The target is the RNA-binding protein Hfq from Pseudomonadota.

Target sequence: MIKNHLLQDPFLNELRKEKVPVSVFLVNGIKLHGVVDAFDQYVVMLKNSVTQMVYKHAISTVVPSRMVKLPTGDEEGNMAD

Starting nanobody, numbered sequentially along the chain: QVQLVESGGGLVQAGGSLRLSCAASGNLKSFGSMGWYRQTPGSQRELVATILIYGSKFAGNTNYVDSVKGRFTISGDNAKNTVYLQMSSLKPEDTAVYYCNLIQYDYSRDELYHYWGQGTQVTVSS

This is the structural model for those sequences.
Amino acid sequence: MIKNHLLQDPFLNELRKEKVPVSVFLVNGIKLHGVVDAFDQYVVMLKNSVTQMVYKHAISTVVPSRMVKLPTGDEEGNMAD
Amino acid sequence: QVQLVESGGGLVQAGGSLRLSCAASGNLKSFGSMGWYRQTPGSQRELVATILIYGSKFAGNTNYVDSVKGRFTISGDNAKNTVYLQMSSLKPEDTAVYYCNLIQYDYSRDELYHYWGQGTQVTVSS
Repeated sequence: MIKNHLLQDPFLNELRKEKVPVSVFLVNGIKLHGVVDAFDQYVVMLKNSVTQMVYKHAISTVVPSRMVKLPTGDEEGNMAD
Repeated sequence: QVQLVESGGGLVQAGGSLRLSCAASGNLKSFGSMGWYRQTPGSQRELVATILIYGSKFAGNTNYVDSVKGRFTISGDNAKNTVYLQMSSLKPEDTAVYYCNLIQYDYSRDELYHYWGQGTQVTVSS
């Protein structure tokens, strides 16, 4: 299972707050589109015409439709520009 | 088309260090990741470490498999489109072929594109 950089809580929270449309690539090859409505440590609630519960372990990659400010304090707390 | 050139593998005694490098030809796309996977005979390729590509640059966001945390460090050089894997406190179980990996997202097609290096052998003797 590939761990996605953008599944970290601070980044998911930024996507939720800014209502950024995302593409969610699942490990089985399915793509989903929507806005992050809510999340916790295990799931992401993805909203489009309906709201879907998507388990984080089933997600390969979350791609924002536009660049948002990257959160600081990833695992090692790097402060890149 | 992107090509990946790996280097830095070899034989090292347990407790030793190696630095792998991987250079990507061409320009990085605005979103993706670059890093390293490893494989032993008879097993599937497993993640070792990745670094986020964001705004066409290596960001400070990194990801490691638990077994290498604290021992391996991934970093990127934007001027050379190159990632490095600094491996320290090497153990015999780190013996594997290490493959460079690049994932790039194409916004016009809404698709992920995967690129792989040819692999470099790392052998850690006890």

The structures and effects on binding described here were all computed, with each variant judged by its modelled interface rather than by any measurement.

The first variant carried I53V, and its predicted affinity was lower than that of the starting design. The nanobody's Ile53, in CDR2, had no stable contact with Hfq, yet with valine there the complex could not be modelled reliably. Lost contacts do not explain this, though isoleucine may have helped to position its neighbours Leu52 and Tyr54, which both touched the target. The starting sequence remained the working design.

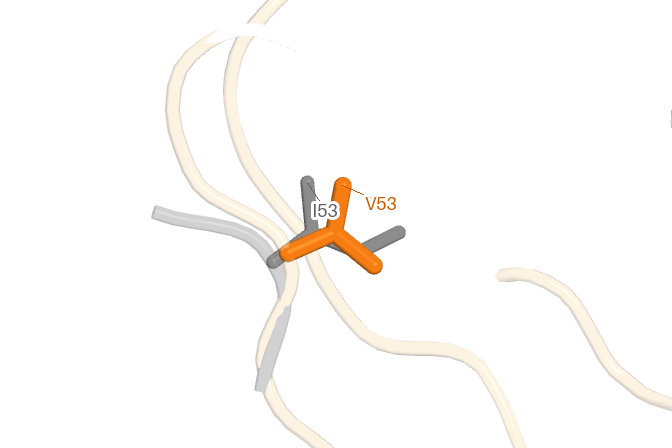
I53V laid onto the earlier design's pose, with the old side chain in gray and the new one in orange; target residues, blue in these close-ups, are too distant to appear here. Throughout, dashed lines are the polar contacts of just the one model drawn; the description keeps to bonds found in a majority of the models.

T50I/Y107L/L112E had a strongly negative predicted effect and was dropped. In CDR2, Thr50 had hydrogen-bonded to Hfq's His5. In CDR3, Tyr107 had rested against the target's Val63, Ser65 and Met67 and bonded to the backbone of Pro64, while Leu112 lay on the target's Phe25 and Thr61. The variant had no dependable binding geometry. It removed two hydroxyl groups and placed a charge where a nonpolar side chain had met an aromatic ring, and any of these could have been costly.

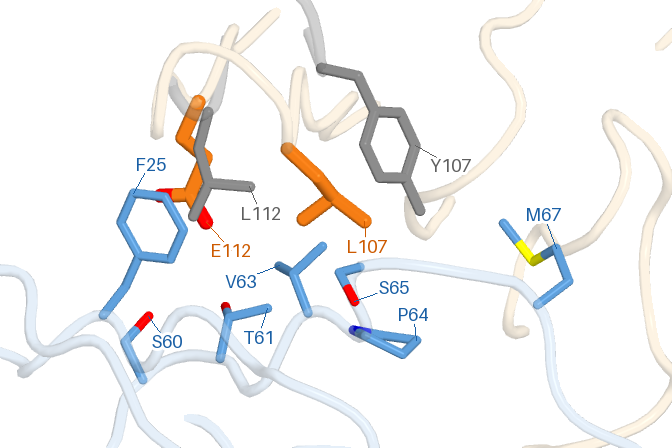
Y107L and L112E laid onto the earlier design's pose, near Hfq's Phe25, Thr61, Val63, Pro64 and Met67.

With R109I, predicted affinity stayed about the same. Arg109 in CDR3 had only grazed the target's Lys31, and isoleucine made no lasting contact. Neither the positive charge nor the length of this side chain seemed to matter, and the working design kept its arginine.

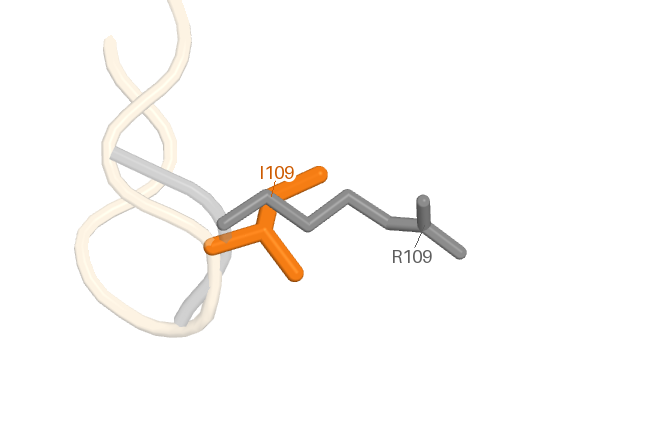
R109I, with no target residue close enough to be drawn.

The variant Y105I/D110T/E111I was predicted to bind far more weakly. All three replacements fell in CDR3. Tyr105 had packed against Hfq's Phe25 and Val63. Asp110 had hydrogen-bonded to the target's Ser23 and His33, and held Lys31 through both a backbone hydrogen bond and a salt bridge, while Glu111 also paired with that lysine. Removing the aromatic ring and both negative charges left no convincing complex, although their separate costs could not be told apart. The variant was set aside.

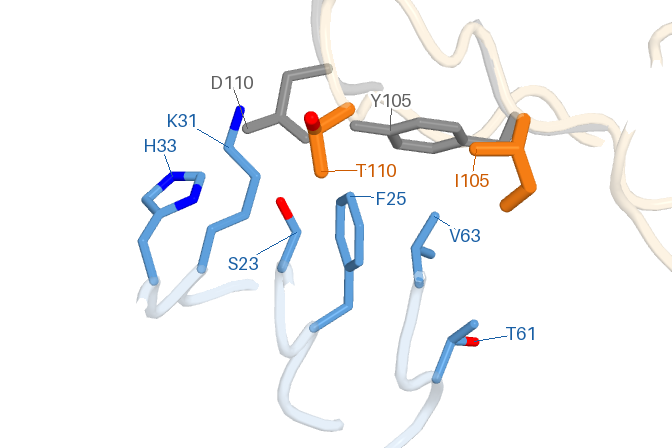
D110T and Y105I laid onto the earlier design's pose, with Hfq's Ser23, Phe25, Lys31, His33 and Val63.

L52P lowered predicted affinity and was not kept. The nanobody's Leu52 had nestled against His5 and Leu70 of Hfq, and with proline the binding mode became uncertain. Proline has less reach than leucine, lacks a backbone NH and restricts the chain's shape, so it may have disturbed CDR2 as well as giving up nonpolar contact.

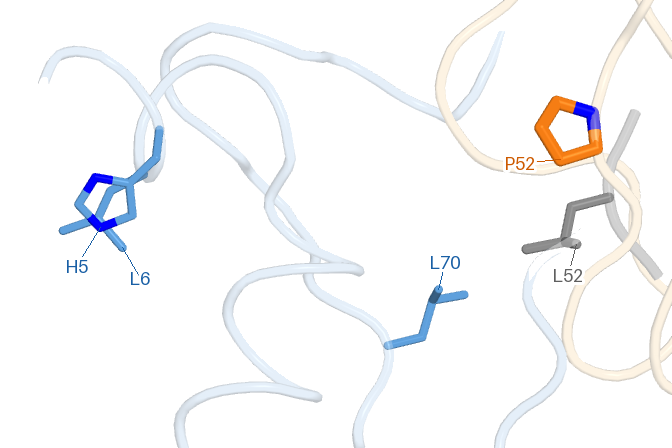
L52P beside the target's His5, Leu6 and Leu70.

K29L/K57R/R109D made no real difference to predicted binding, so the working design stood. Positions 29 in CDR1 and 57 in CDR2 had no consistent contact with Hfq before or after. Asp109 merely brushed the target's Lys31, as arginine had, and the nanobody's Tyr54 lost its packing against Hfq's Val68. An acid near a lysine might look attractive, but no salt bridge formed.

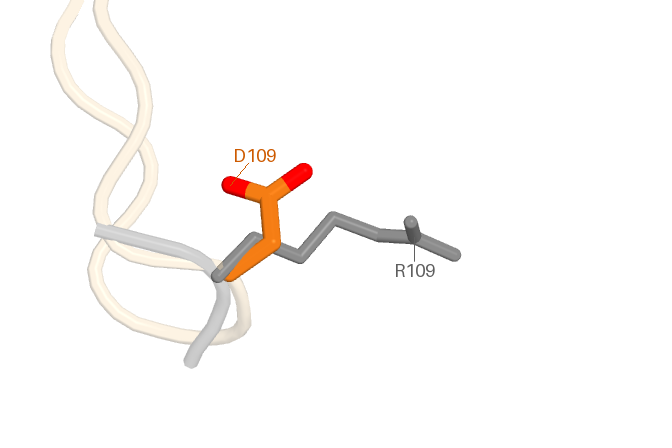
R109D, with no target residue within drawing range.

For Y105D/D110E/E111I, predicted affinity was much lower, and the replacements were discarded. Aspartate put a charge where Tyr105 had covered Hfq's nonpolar Phe25 and Val63, and isoleucine could not reproduce Glu111's salt bridge to the target's Lys31. Glutamate at 110 kept the charge of the aspartate that had bonded to Hfq's Ser23, Lys31 and His33, but with a longer reach. No reliable arrangement of the two proteins emerged, so keeping an acid at 110 was evidently not enough in this combination.

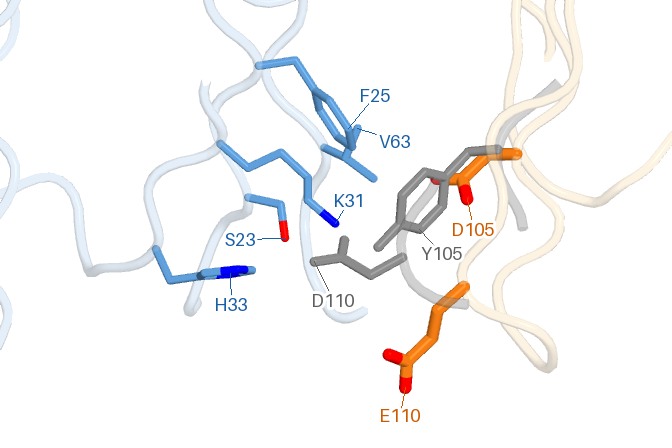
D110E and Y105D laid onto the earlier design's pose, facing Hfq's Ser23, Phe25, Lys31, His33 and Val63.

F31V/S56G/I103A was predicted to bind more tightly and became the working design. In CDR1, Phe31 had lain against the target's Leu6, Val63 and Pro64, whereas the smaller valine met Val63 and Met67. Position 56 in CDR2 stayed clear of Hfq. In CDR3, Ile103 had made no regular contact, and alanine lightly touched the target's Ser60 and Thr61.

The nanobody also shifted on the target. Its Ser33 gained hydrogen bonds to Hfq's Thr61 and the backbone of Ser60, and its framework residue Tyr37 came to rest on Hfq's Val27. In exchange, Leu52 lost its packing on the target's Leu70, and Tyr107 lost both its packing on Val63 and its bond to the Pro64 backbone. Smaller side chains may have let the nanobody settle against the strand carrying Ser60 and Thr61, but no single replacement could be credited.

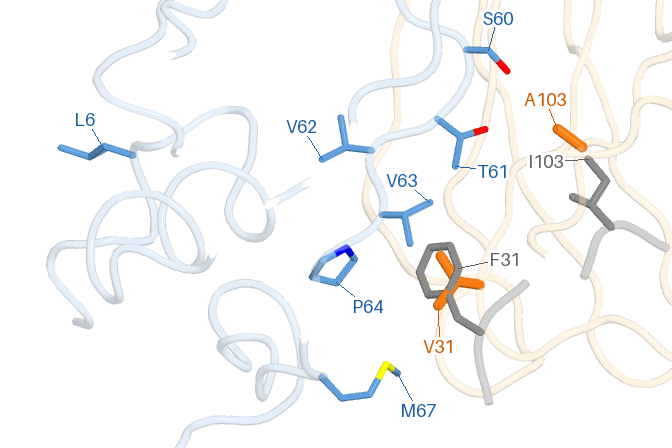
F31V and I103A, with Hfq's Leu6, Ser60, Thr61, Val63, Pro64 and Met67.

Built on this new working design, Y54F/Y105K/E111D had a large negative predicted effect and was left behind. In the shifted pose, Tyr54 sat among Hfq's Phe11, Pro64, Met67 and Leu70 and hydrogen-bonded to the backbone of Val68. Tyr105 still covered the target's Phe25 and Val63, while Glu111 only skimmed Phe25. The variant could not be placed on Hfq with confidence. Losing the hydroxyl at 54 and bringing a charge to the nonpolar patch under 105 were both plausible causes.

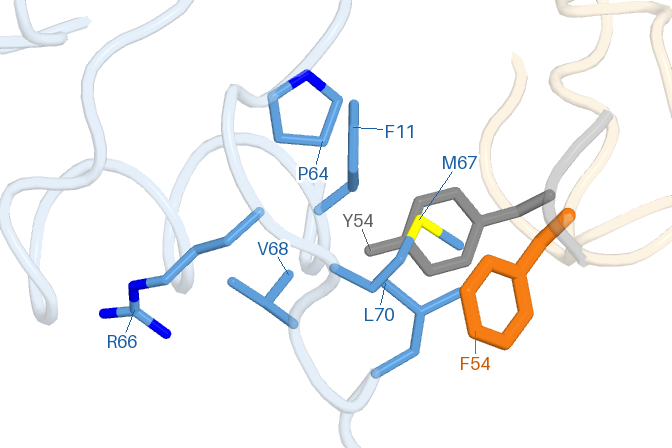
Y54F laid onto the earlier design's pose, among the target's Phe11, Pro64, Met67, Val68 and Leu70.

D110Y sharply reduced predicted affinity, and the aspartate stayed. Asp110 had held Hfq's Lys31 by a salt bridge and a backbone hydrogen bond, and with tyrosine the modelled complex lost its definition. A bulky, neutral ring cannot pair with lysine's charge as a carboxylate does. This single replacement suggested that the acid mattered, unlike the side chain next door at 109.

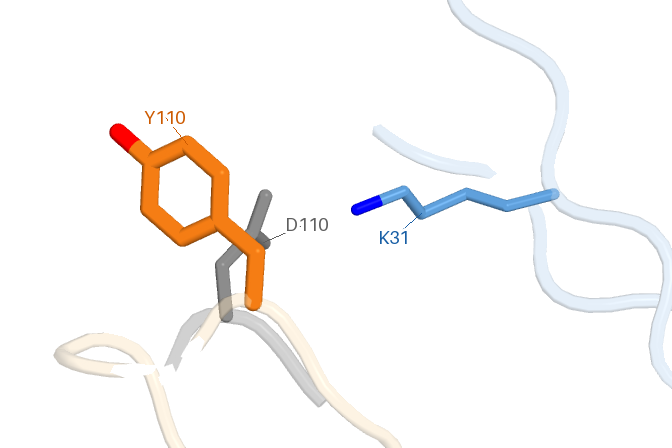
D110Y laid onto the earlier design's pose, next to Hfq's Lys31.

With L112F, the nanobody was predicted to bind much more weakly. Leu112 had fitted against the target's Phe25 and Thr61, and phenylalanine gave no trustworthy pose. Since both side chains are nonpolar, shape was the likelier problem: a rigid, flat ring may not fit a space that suits a branched leucine. Leucine was retained.

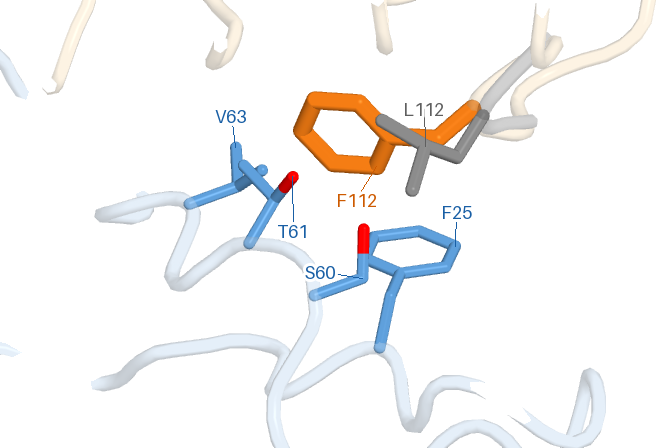
L112F laid onto the earlier design's pose, by the target's Phe25, Ser60, Thr61 and Val63.

K29L, this time alone, left predicted affinity essentially unchanged and was not carried forward. Neither lysine nor leucine at this CDR1 position engaged Hfq consistently. Elsewhere, the nanobody's Tyr107 regained its hydrogen bond to the backbone of the target's Pro64, a reminder that an extra bond in a model need not improve the interface as a whole.

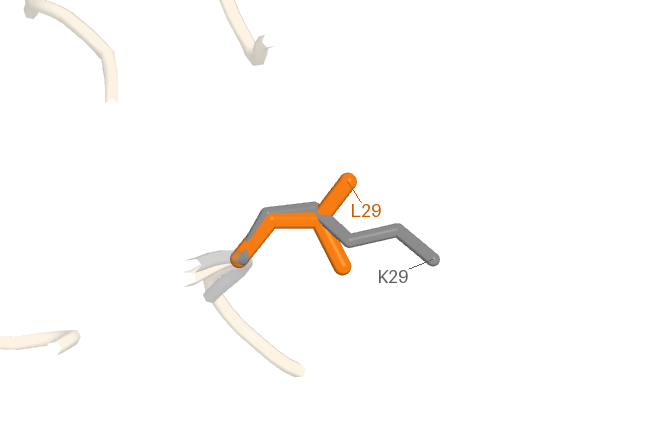
K29L, with no target residue near enough to show.

The predicted effect of Y54I was strongly negative, so the working design kept Tyr54. Its ring had been surrounded by Hfq's Phe11, Pro64, Met67 and Leu70, with a hydrogen bond to the Val68 backbone. With isoleucine there was no well-defined complex. Although nonpolar, isoleucine is shorter and has no hydroxyl, and it probably could not span this site.

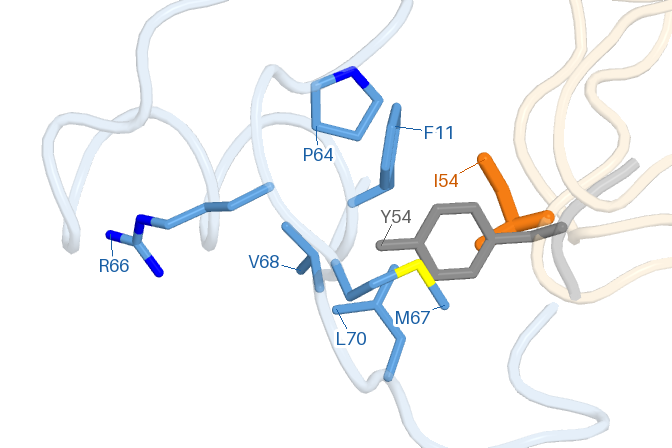
Y54I among Hfq's Phe11, Pro64, Arg66, Met67, Val68 and Leu70.

Y54L likewise gave far lower predicted affinity and was passed over. Leucine branches further from the backbone than isoleucine, but it too left the nanobody's placement unresolved, where tyrosine had reached from the target's Phe11 to Leu70. The site seemed to need more than a greasy side chain. Whether the ring or the hydroxyl mattered more remained open, because phenylalanine had only been tried alongside other replacements.

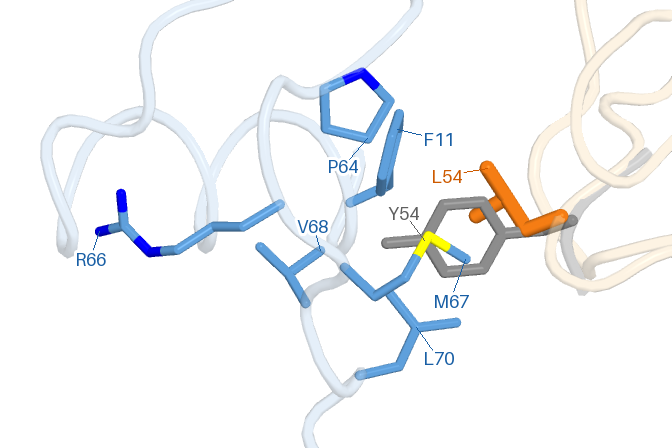
Y54L with the target's Phe11, Pro64, Arg66, Met67, Val68 and Leu70.

A59L/L112W/H114S was predicted to bind a great deal more weakly and was not adopted. Ala59 in CDR2 had made only glancing contact with Hfq's Leu70, as had His114 in CDR3 with Hfq's Ser60. Leu112, in contrast, had been seated on the target's Phe25 and Thr61. The variant lacked a credible binding mode. Given the result with phenylalanine, the still larger tryptophan at 112 was the natural suspect, though the other two replacements may have contributed.

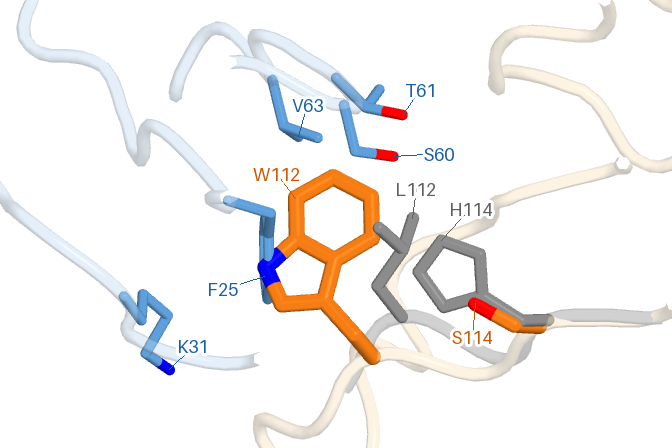
L112W and H114S laid onto the earlier design's pose, near Hfq's Phe25, Lys31, Ser60, Thr61 and Val63.

Y107W raised predicted affinity and joined the working design. Since the shift in pose, Tyr107 had only brushed Hfq's Val63, Pro64 and Met67. Tryptophan packed against the target's Ser65 and Met67, in the loop that follows the strand. Its broader ring system probably bridged a gap that tyrosine left, and methionine's flexible, sulfur-containing side chain is a good partner for an aromatic face.

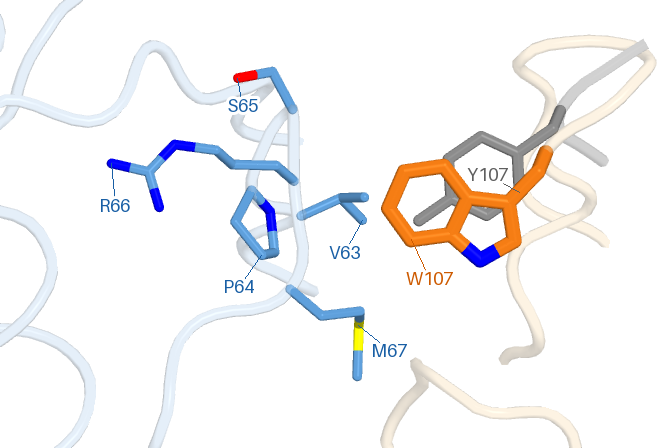
Y107W alongside the target's Val63, Pro64, Ser65, Arg66 and Met67.

With S33T added, the predicted effect was positive, and this variant became the working design. Ser33 in CDR1 had hydrogen-bonded to Hfq's Thr61 and to the backbone of Ser60. Threonine preserved those bonds and also packed against Thr61. The gain most likely came from its extra methyl group, which added nonpolar contact without sacrificing the hydroxyl.

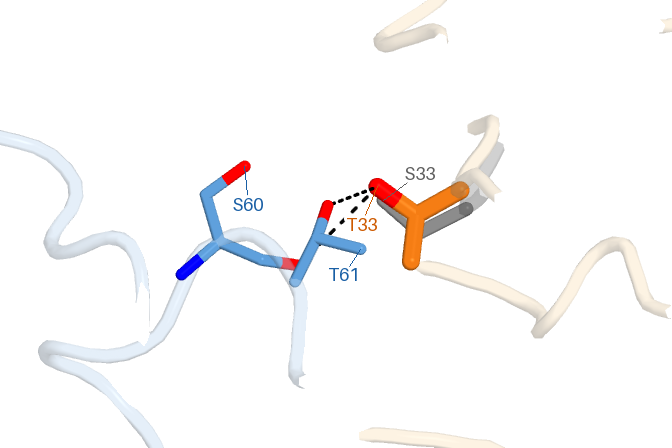
S33T beside Hfq's Ser60 and Thr61.

That variant was the best overall, differing from the start by F31V/S33T/S56G/I103A/Y107W. It was predicted to bind far more tightly than the starting nanobody, although confidence in its modelled interface was only moderate.

Final sequence: QVQLVESGGGLVQAGGSLRLSCAASGNLKSVGTMGWYRQTPGSQRELVATILIYGGKFAGNTNYVDSVKGRFTISGDNAKNTVYLQMSSLKPEDTAVYYCNLAQYDWSRDELYHYWGQGTQVTVSS

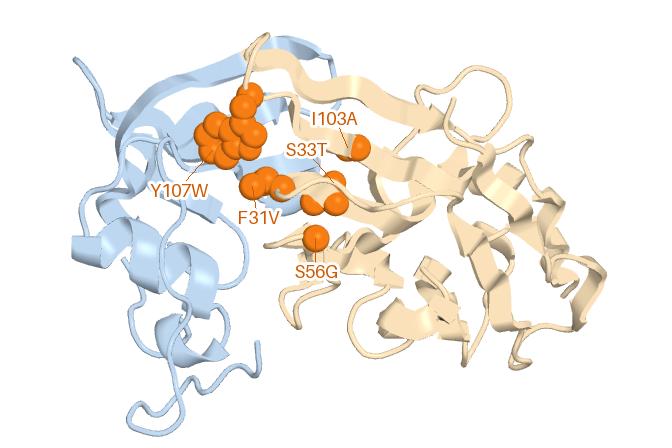
The whole final complex, with Hfq in pale blue, the nanobody in pale orange and the side chains that differ from the start as orange spheres.

Taken together, the predictions favored a binder that covers Hfq's nonpolar surface around Phe25, Val63 and Met67 with well-fitted side chains and anchors it with polar bonds. On the nanobody, that meant tyrosine at 54, packing on the target's Phe11, Met67, Val68 and Leu70 and bonding to the Val68 backbone, and tryptophan at 107 against Ser65 and Met67. Leucine suited 112, on Hfq's Phe25 and Thr61. Tyr105 covered the target's Phe25 and Val63, and every variant that replaced it fared badly, though it was never changed alone. The favored polar anchors were aspartate at 110 for Hfq's Lys31 and threonine at 33 for its Ser60 and Thr61.

Smaller residues at 31, 56 and 103 were favored as a set, with Val31 meeting the target's Val63 and Met67. The nanobody's Leu52 lay on Hfq's Phe11. The framework contributed too, though these positions went untested: Tyr37 and Leu47 packed on the target's Val27, Asp66 lay against Tyr42, Asn61 bonded to Asp9, Asn63 to the backbone of Lys56 and Ile59, and Lys69 to the backbone of Gln41.

The predictions argued against isoleucine or leucine at 54, aromatic rings at 110 or 112, proline at 52 and trimming Ile53 to valine, while the replacements tried at 29, 57 and 109 made little difference. Added bulk was favored where it improved a loose contact or preserved existing hydrogen bonds, as at 107 and 33.